The target is a phosphopantetheine attachment protein from Paenibacillus elgii, or possibly one domain of it. Its site is a largely hydrophobic patch formed by helices and an adjoining loop.

Target sequence: MLEERKDIRDSVLQILKEIISVDDAINRDDFLGEHGLDSIKAVSLIVSLEEHFDITFDDGELLFENFSSINNIQEMINKKFEDKSF

Starting nanobody (VHH): QVQLQESGGGLVQAGGSLRLSCAASGRLADNFTMGWFRQAPGKEREFVAAVNLFDGVTYYADSVKGRFTISRDNAKNTVFLQMNSLKPEDTAVYYCAGWSFELGGGPVYIKLYWGKGTQVTVSS

Predicted complex (target, then binder):
Amino acid sequence: MLEERKDIRDSVLQILKEIISVDDAINRDDFLGEHGLDSIKAVSLIVSLEEHFDITFDDGELLFENFSSINNIQEMINKKFEDKSF
Amino acid sequence: QVQLQESGGGLVQAGGSLRLSCAASGRLADNFTMGWFRQAPGKEREFVAAVNLFDGVTYYADSVKGRFTISRDNAKNTVFLQMNSLKPEDTAVYYCAGWSFELGGGPVYIKLYWGKGTQVTVSS
Repeated sequence: MLEERKDIRDSVLQILKEIISVDDAINRDDFLGEHGLDSIKAVSLIVSLEEHFDITFDDGELLFENFSSINNIQEMINKKFEDKSF
Repeated sequence: QVQLQESGGGLVQAGGSLRLSCAASGRLADNFTMGWFRQAPGKEREFVAAVNLFDGVTYYADSVKGRFTISRDNAKNTVFLQMNSLKPEDTAVYYCAGWSFELGGGPVYIKLYWGKGTQVTVSS
């Protein structure tokens, strides 16, 4: 639903704010590595996403590139929810 | 295939100390990092501390800096979390985690492993 997608975007940003130094002005395509997302924080991000959204990323989905921008993260989450609907 | 086994959890009074350990078995990648996440009742799992087994660099969550110390014994592929000045807020299941990033000139994959967790309870 559209309301769930808005919640997804807002939740991803709130999770990111707890992990790296970003604010509401960050562009959705910005490379999060330039905003402080290193390898440790990438793992923290993956964990927070899985816990918050009650999902599990498959081995093939654990590609660093998939977590390198807000758009990429949101697309990953949207895809997981579409898979749950089936 | 990596397996992680935690030990050392328990019940302790506020202000007390505990030492957790996590042993890794199996074949570890060259740039393997091990550490701890914790999950309190009704909360999401959060990062606590980690150490890269290759270069020894350590990382700590702000909430535990100065109270917790992570260390390693690479001969046994084991990490330790010394938890001092414990507070009731530290009550959680502590999960050992291990991960590596697979480098090779192509896509960078993350291999992530979890232990089963060990309960730490800090009473007032």

Numbering is sequential along each chain, not an antibody scheme. Every structure and verdict here reflects a computational model's picture of the interface, with nothing measured.

At the start, the binder's framework residues Phe37, Phe47 and Trp114, with Tyr59 of CDR2 and Trp99 of CDR3, cover target Ile40, Val43 and Val47. Binder Arg45 forms a salt bridge with target Glu51. In CDR3, Val108 and Ile110 make backbone hydrogen bonds to target Phe64 and Leu62, respectively. Each mutant is compared with its parent, the best design so far.

What does Y109W/I110L/L112Y do in CDR3?

Prediction: The mutant ranks worse. In the parent, these residues touch target Leu63, Phe64 and Val43, respectively. The mutant cannot be placed reliably on the target, so contacts cannot explain the loss.

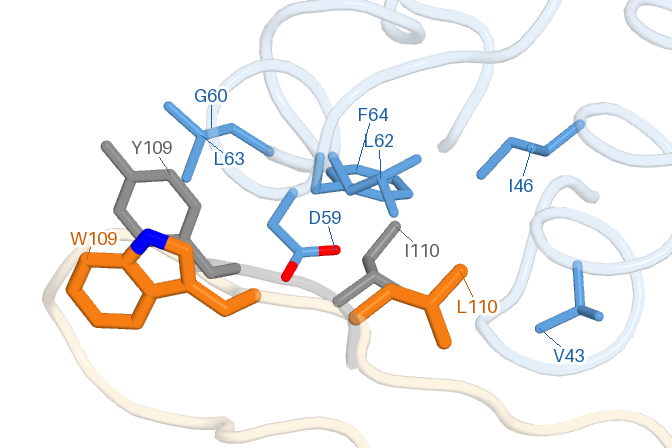
Y109W and I110L near target Leu62, Leu63 and Phe64, with old side chains gray, new ones orange and target residues blue. Each close-up shows one of several predicted models, with close polar atoms joined by dashes; the discussion ignores those that don't recur across predictions.

How does P107Q/Y109W fare in the same loop?

Prediction: It is a better predicted binder and becomes the parent. Binder Gln107 rests against target Leu63, which proline only grazed, and Trp109 covers target Gly60 as well as Leu63. Binder Phe101 also reaches target Ala42. Broader coverage around Leu63 may explain the gain, though neither substitution is tested alone.

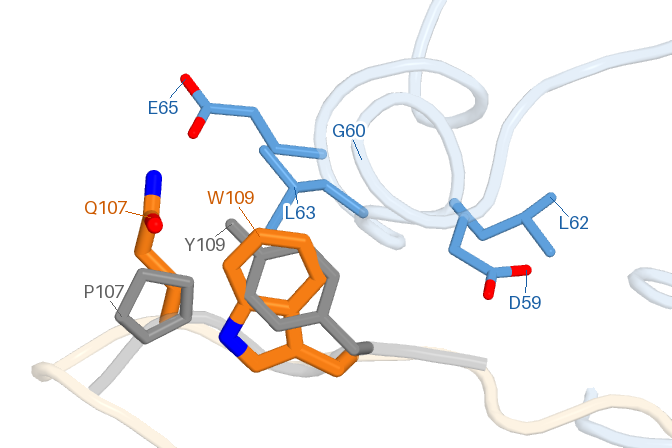
P107Q and Y109W beside target Gly60, Leu62 and Leu63.

What if V108L lengthens a CDR3 side chain?

Prediction: The ranking is about the same, and the parent stays. Leucine keeps valine's packing and backbone hydrogen bond with target Phe64, a bond that needs no particular side chain. Binder Phe101 loses target Ala42.

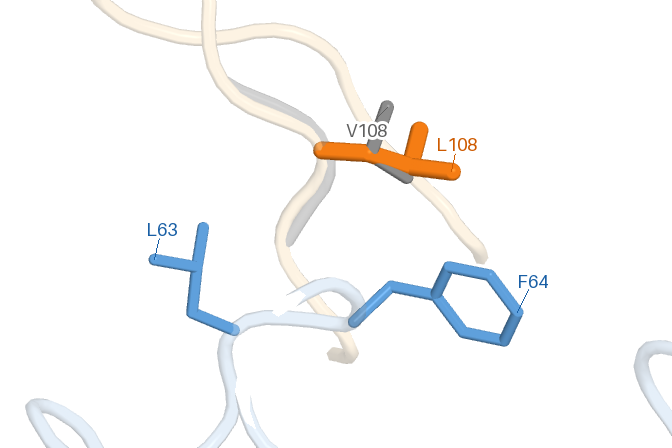
V108L beside target Leu63 and Phe64.

What comes of F101S/Q107I/I110L in CDR3?

Prediction: Predicted affinity is lower. Binder Phe101 spans target Ser39, Ala42 and Phe64, whereas serine hardly reaches Phe64. Ile107 still meets target Leu63, and Leu110 trades target Ile46 for Val43. Losing the aromatic ring is one plausible cost among the three changes.

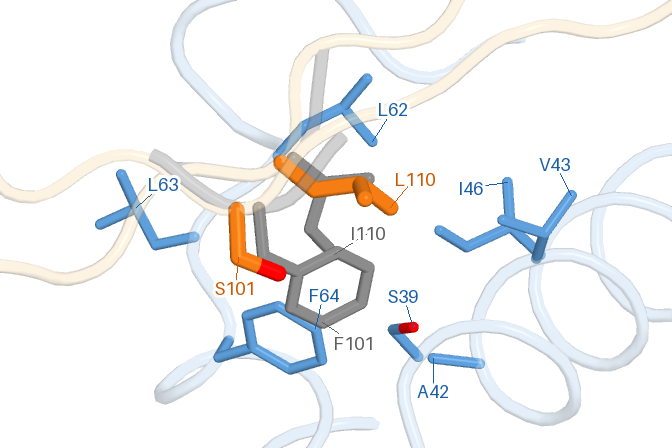
F101S and I110L among target Ser39, Ala42, Val43, Ile46 and Phe64.

How does V57S/Q107L/V108P compare?

Prediction: It underperforms in silico. Position 57, in CDR2, has no stable target contact either way. Leu107 keeps target Leu63, and Pro108 keeps the backbone bond to target Phe64. However, binder Ile110 loses its packing against target Ile46 and Leu62, suggesting a less snug loop.

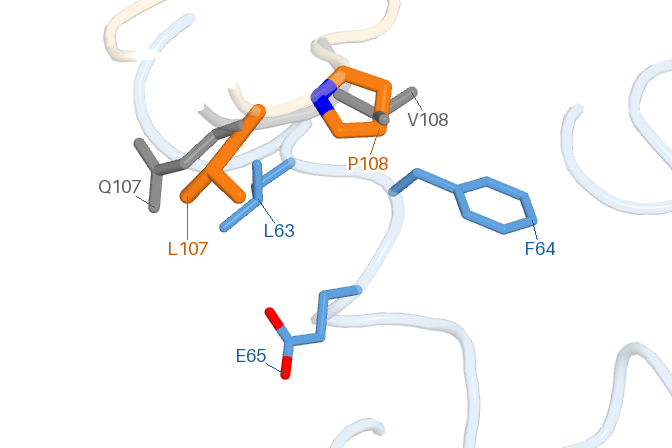
Q107L and V108P beside target Leu63 and Phe64.

What happens when L112N puts a polar residue late in CDR3?

Prediction: The mutant is a poorer predicted binder. Leucine brushes target Val43 and Ile46, while asparagine brushes Val43 and Leu62. Binder Glu44 and Phe101 also lose packing with target Glu51 and Ala42. An amide probably suits this hydrophobic edge poorly.

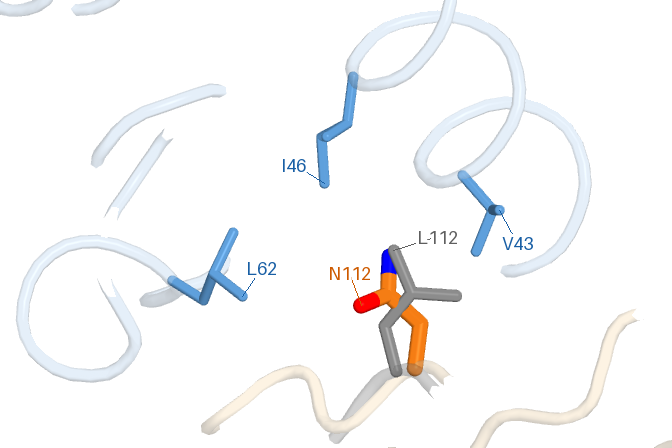
L112N near target Val43, Ile46 and Leu62.

What does Y59F change in CDR2?

Prediction: Predicted affinity is essentially unchanged, so tyrosine stays. Both rings lie against target Ile40, which suggests the hydroxyl adds little.

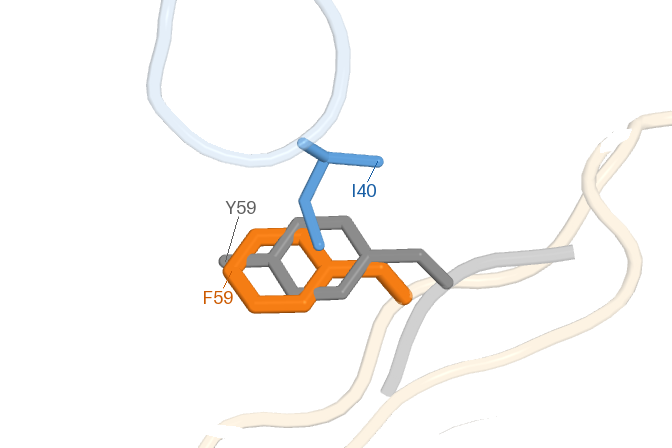
Y59F beside target Ile40.

Where does V57S/Q107E/V108P rank?

Prediction: It ranks far worse. Binder Ser57 again has no lasting contact, and Glu107 only skims target Leu63. Pro108 leaves target Phe64, backbone bond included, for Asp59. Binder Trp109 leaves target Gly60 to pack against Phe64 and bond with the Leu62 backbone. Only position 107 differs from the earlier V57S/Q107L/V108P mutant, so a charge there may help displace the loop.

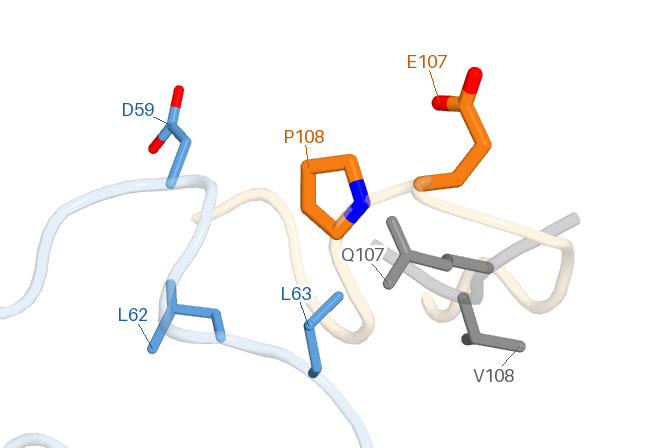
Q107E and V108P near target Asp59, Leu62 and Leu63, with the old binder laid onto the new pose.

What about the branched substitution V108I?

Prediction: It performs about equally in silico and is not kept. Isoleucine preserves both interactions with target Phe64. Binder Phe37 and Phe101 lose target Val47 and Ala42, at no evident cost.

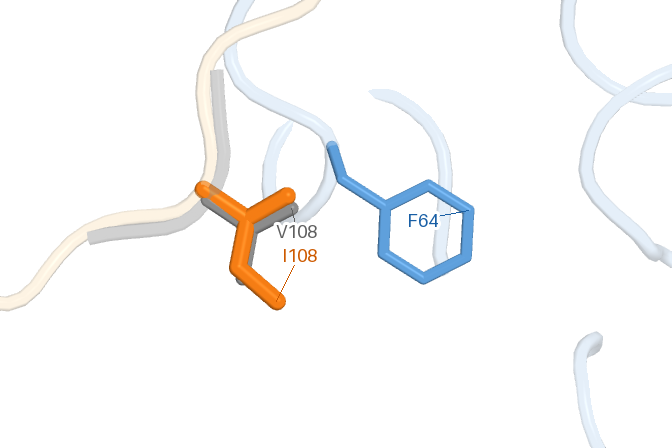
V108I beside target Phe64.

What follows from W109G in CDR3?

Prediction: Predicted affinity is lower. Tryptophan covers target Gly60 and Leu63, while glycine makes only glancing contact with Leu62 and Leu63. Binder Ile110 also loses target Ile46. Removing the indole probably buries less surface and loosens the loop.

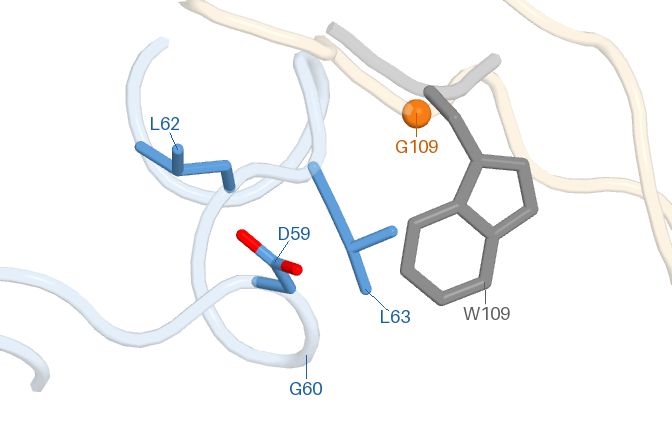
W109G near target Gly60, Leu62 and Leu63.

How does A50L play out in CDR2?

Prediction: The mutant ranks worse. Leucine presses against target Ile40, which alanine scarcely reached, but binder Phe47, Tyr59 and Trp99 all lose that residue. The added bulk seems to crowd out three aromatic contacts, outweighing a hydrogen bond gained between binder Glu44 and target His52.

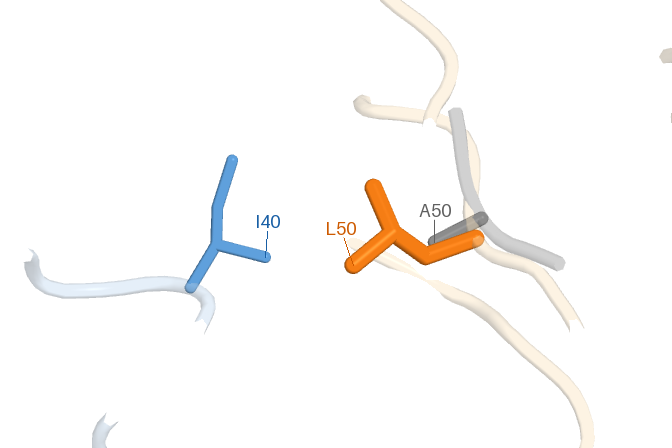
A50L beside target Ile40.

What does Y59L/V108T/L112Y do across CDR2 and CDR3?

Prediction: It is a far poorer predicted binder. Leu59 keeps target Ile40 and adds Lys41, while Thr108 retains valine's interactions with target Phe64. Tyr112 replaces leucine's light touch with packing against target Ile46 and Leu62 and a hydrogen bond to Glu50. Binder Phe37 loses target Val43, but the contacts do not explain so large a drop.

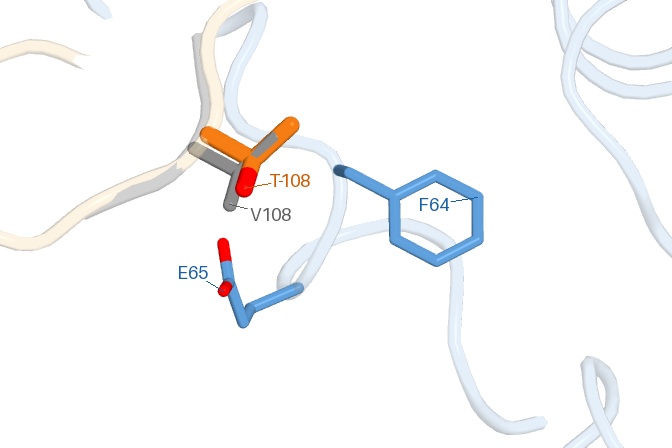
V108T beside target Phe64 and Glu65.

What does I110L do by itself?

Prediction: It underperforms in silico. The backbone bond and packing with target Leu62 survive, but the side chain leaves target Ile46 and Phe64 for Val43. Since the two residues are isomers, the fit here appears to depend on where the side chain branches.

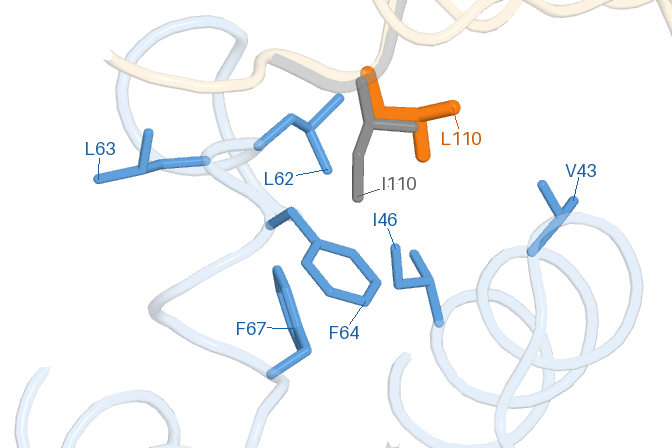
I110L among target Val43, Ile46, Leu62 and Phe64.

How does T33I/G104I/V108L fare across CDR1 and CDR3?

Prediction: It outperforms the parent in silico, and all three substitutions carry forward. Ile33 settles against target Ile40, which threonine only grazed. Position 104 has no consistent contact before or after, and Leu108 keeps target Phe64. Binder Trp99 gains a hydrogen bond to the target Ser39 backbone, and Trp109 adds target Leu62. Hydrophobic packing by Ile33 is a plausible contributor, but it is not isolated.

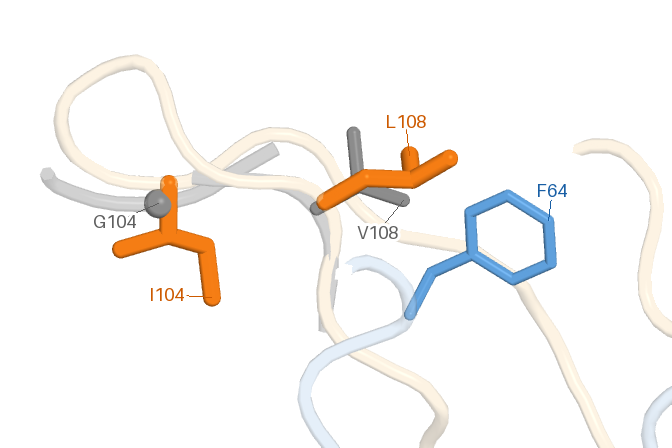
G104I and V108L, shown with target Phe64.

What results from F101W/I110A in CDR3?

Prediction: This mutant ranks worse. Trp101 adds target Ala42, Val43 and Ile46 to phenylalanine's contacts and bonds to the Ser39 backbone, while binder Trp99 loses its bond there. Ala110 keeps its backbone bond but no longer packs against target Leu62 or Phe64. The larger ring may fail to replace that packing, or may itself disturb its neighbours.

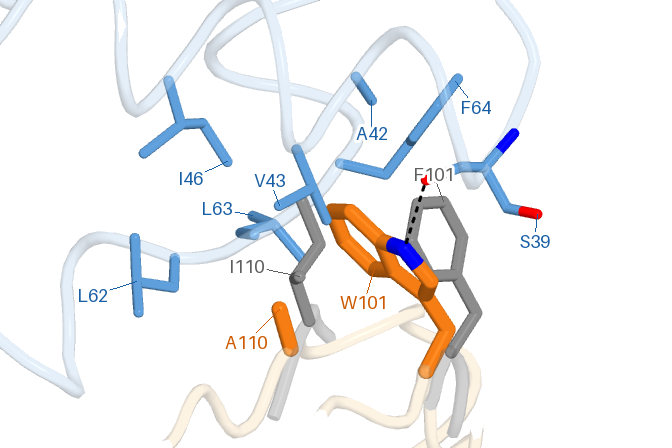
F101W and I110A among target Ser39, Val43, Ile46, Leu62 and Phe64.

What if L108M/I110M puts two methionines in CDR3?

Prediction: Predicted affinity is lower. Both backbone bonds persist, and Met108 still meets target Phe64, but Met110 packs against target Ile46 instead of Leu62 and Phe64. Binder Ile33 loses target Ile40, although Arg45 gains a salt bridge to target Glu51. Flexible methionine may fit position 110 less precisely than isoleucine.

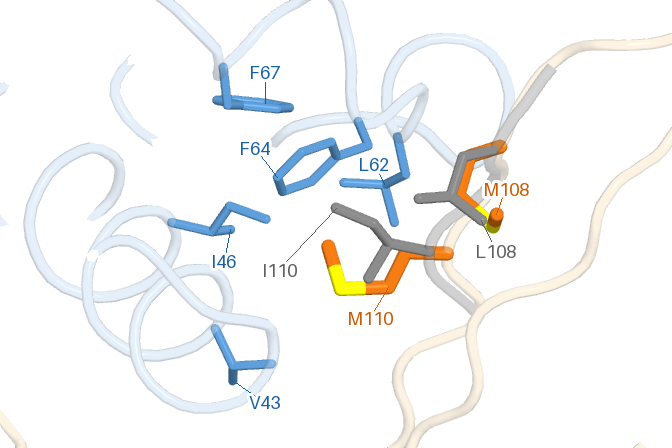
L108M and I110M near target Ile46, Leu62 and Phe64.

What happens when Y59G removes a CDR2 side chain?

Prediction: Predicted affinity is higher, and the substitution is kept. Glycine hardly reaches target Ile40, where tyrosine packed. Binder Ile33 gains target Ser39, binder Phe47 gains target Ser44, and the Arg45 backbone replaces binder Gln39 in hydrogen bonding to target Glu51. Removing the ring, which phenylalanine retained, may let the surrounding surface seat more closely.

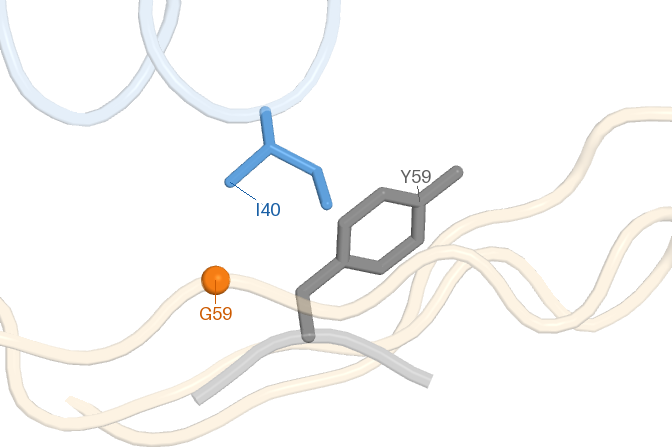
Y59G beside target Ile40.

The best design overall carries T33I/Y59G/G104I/P107Q/V108L/Y109W. It ranks far better than the start, and its interface is confidently predicted.

Final sequence: QVQLQESGGGLVQAGGSLRLSCAASGRLADNFIMGWFRQAPGKEREFVAAVNLFDGVTGYADSVKGRFTISRDNAKNTVFLQMNSLKPEDTAVYYCAGWSFELIGGQLWIKLYWGKGTQVTVSS

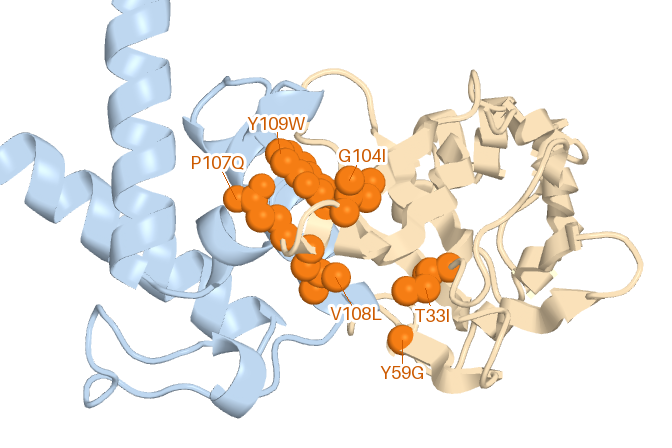
The final complex, with the target pale blue, the binder pale orange and side chains that differ from the start as orange spheres.

What does this target want from a binder?

The predictions favor hydrophobic cover over the target helix bearing Ile40, Val43 and Val47. The binder's aromatic Phe37, Phe47, Trp99 and Trp114 supply it, together with Ile33, while Arg45 meets target Glu51 at the edge. Small residues are favored at binder positions 50 and 59, apparently leaving room for that packing.

Along target Leu62 to Phe64, the predictions favor backbone hydrogen bonds from binder positions 108 and 110, with isoleucine at 110, tryptophan at 109, phenylalanine at 101 and neutral glutamine at 107. Position 108 accepts valine, leucine or isoleucine, and 112 does best with leucine among the residues tried.

They disfavor leucine at binder positions 50 and 110, glycine at 109 and asparagine at 112. Glutamate at 107, proline at 108 and tyrosine at 112 appear only in poorer combinations, so the case against each is less direct. Added contacts alone do not ensure higher predicted affinity, especially when they displace existing ones.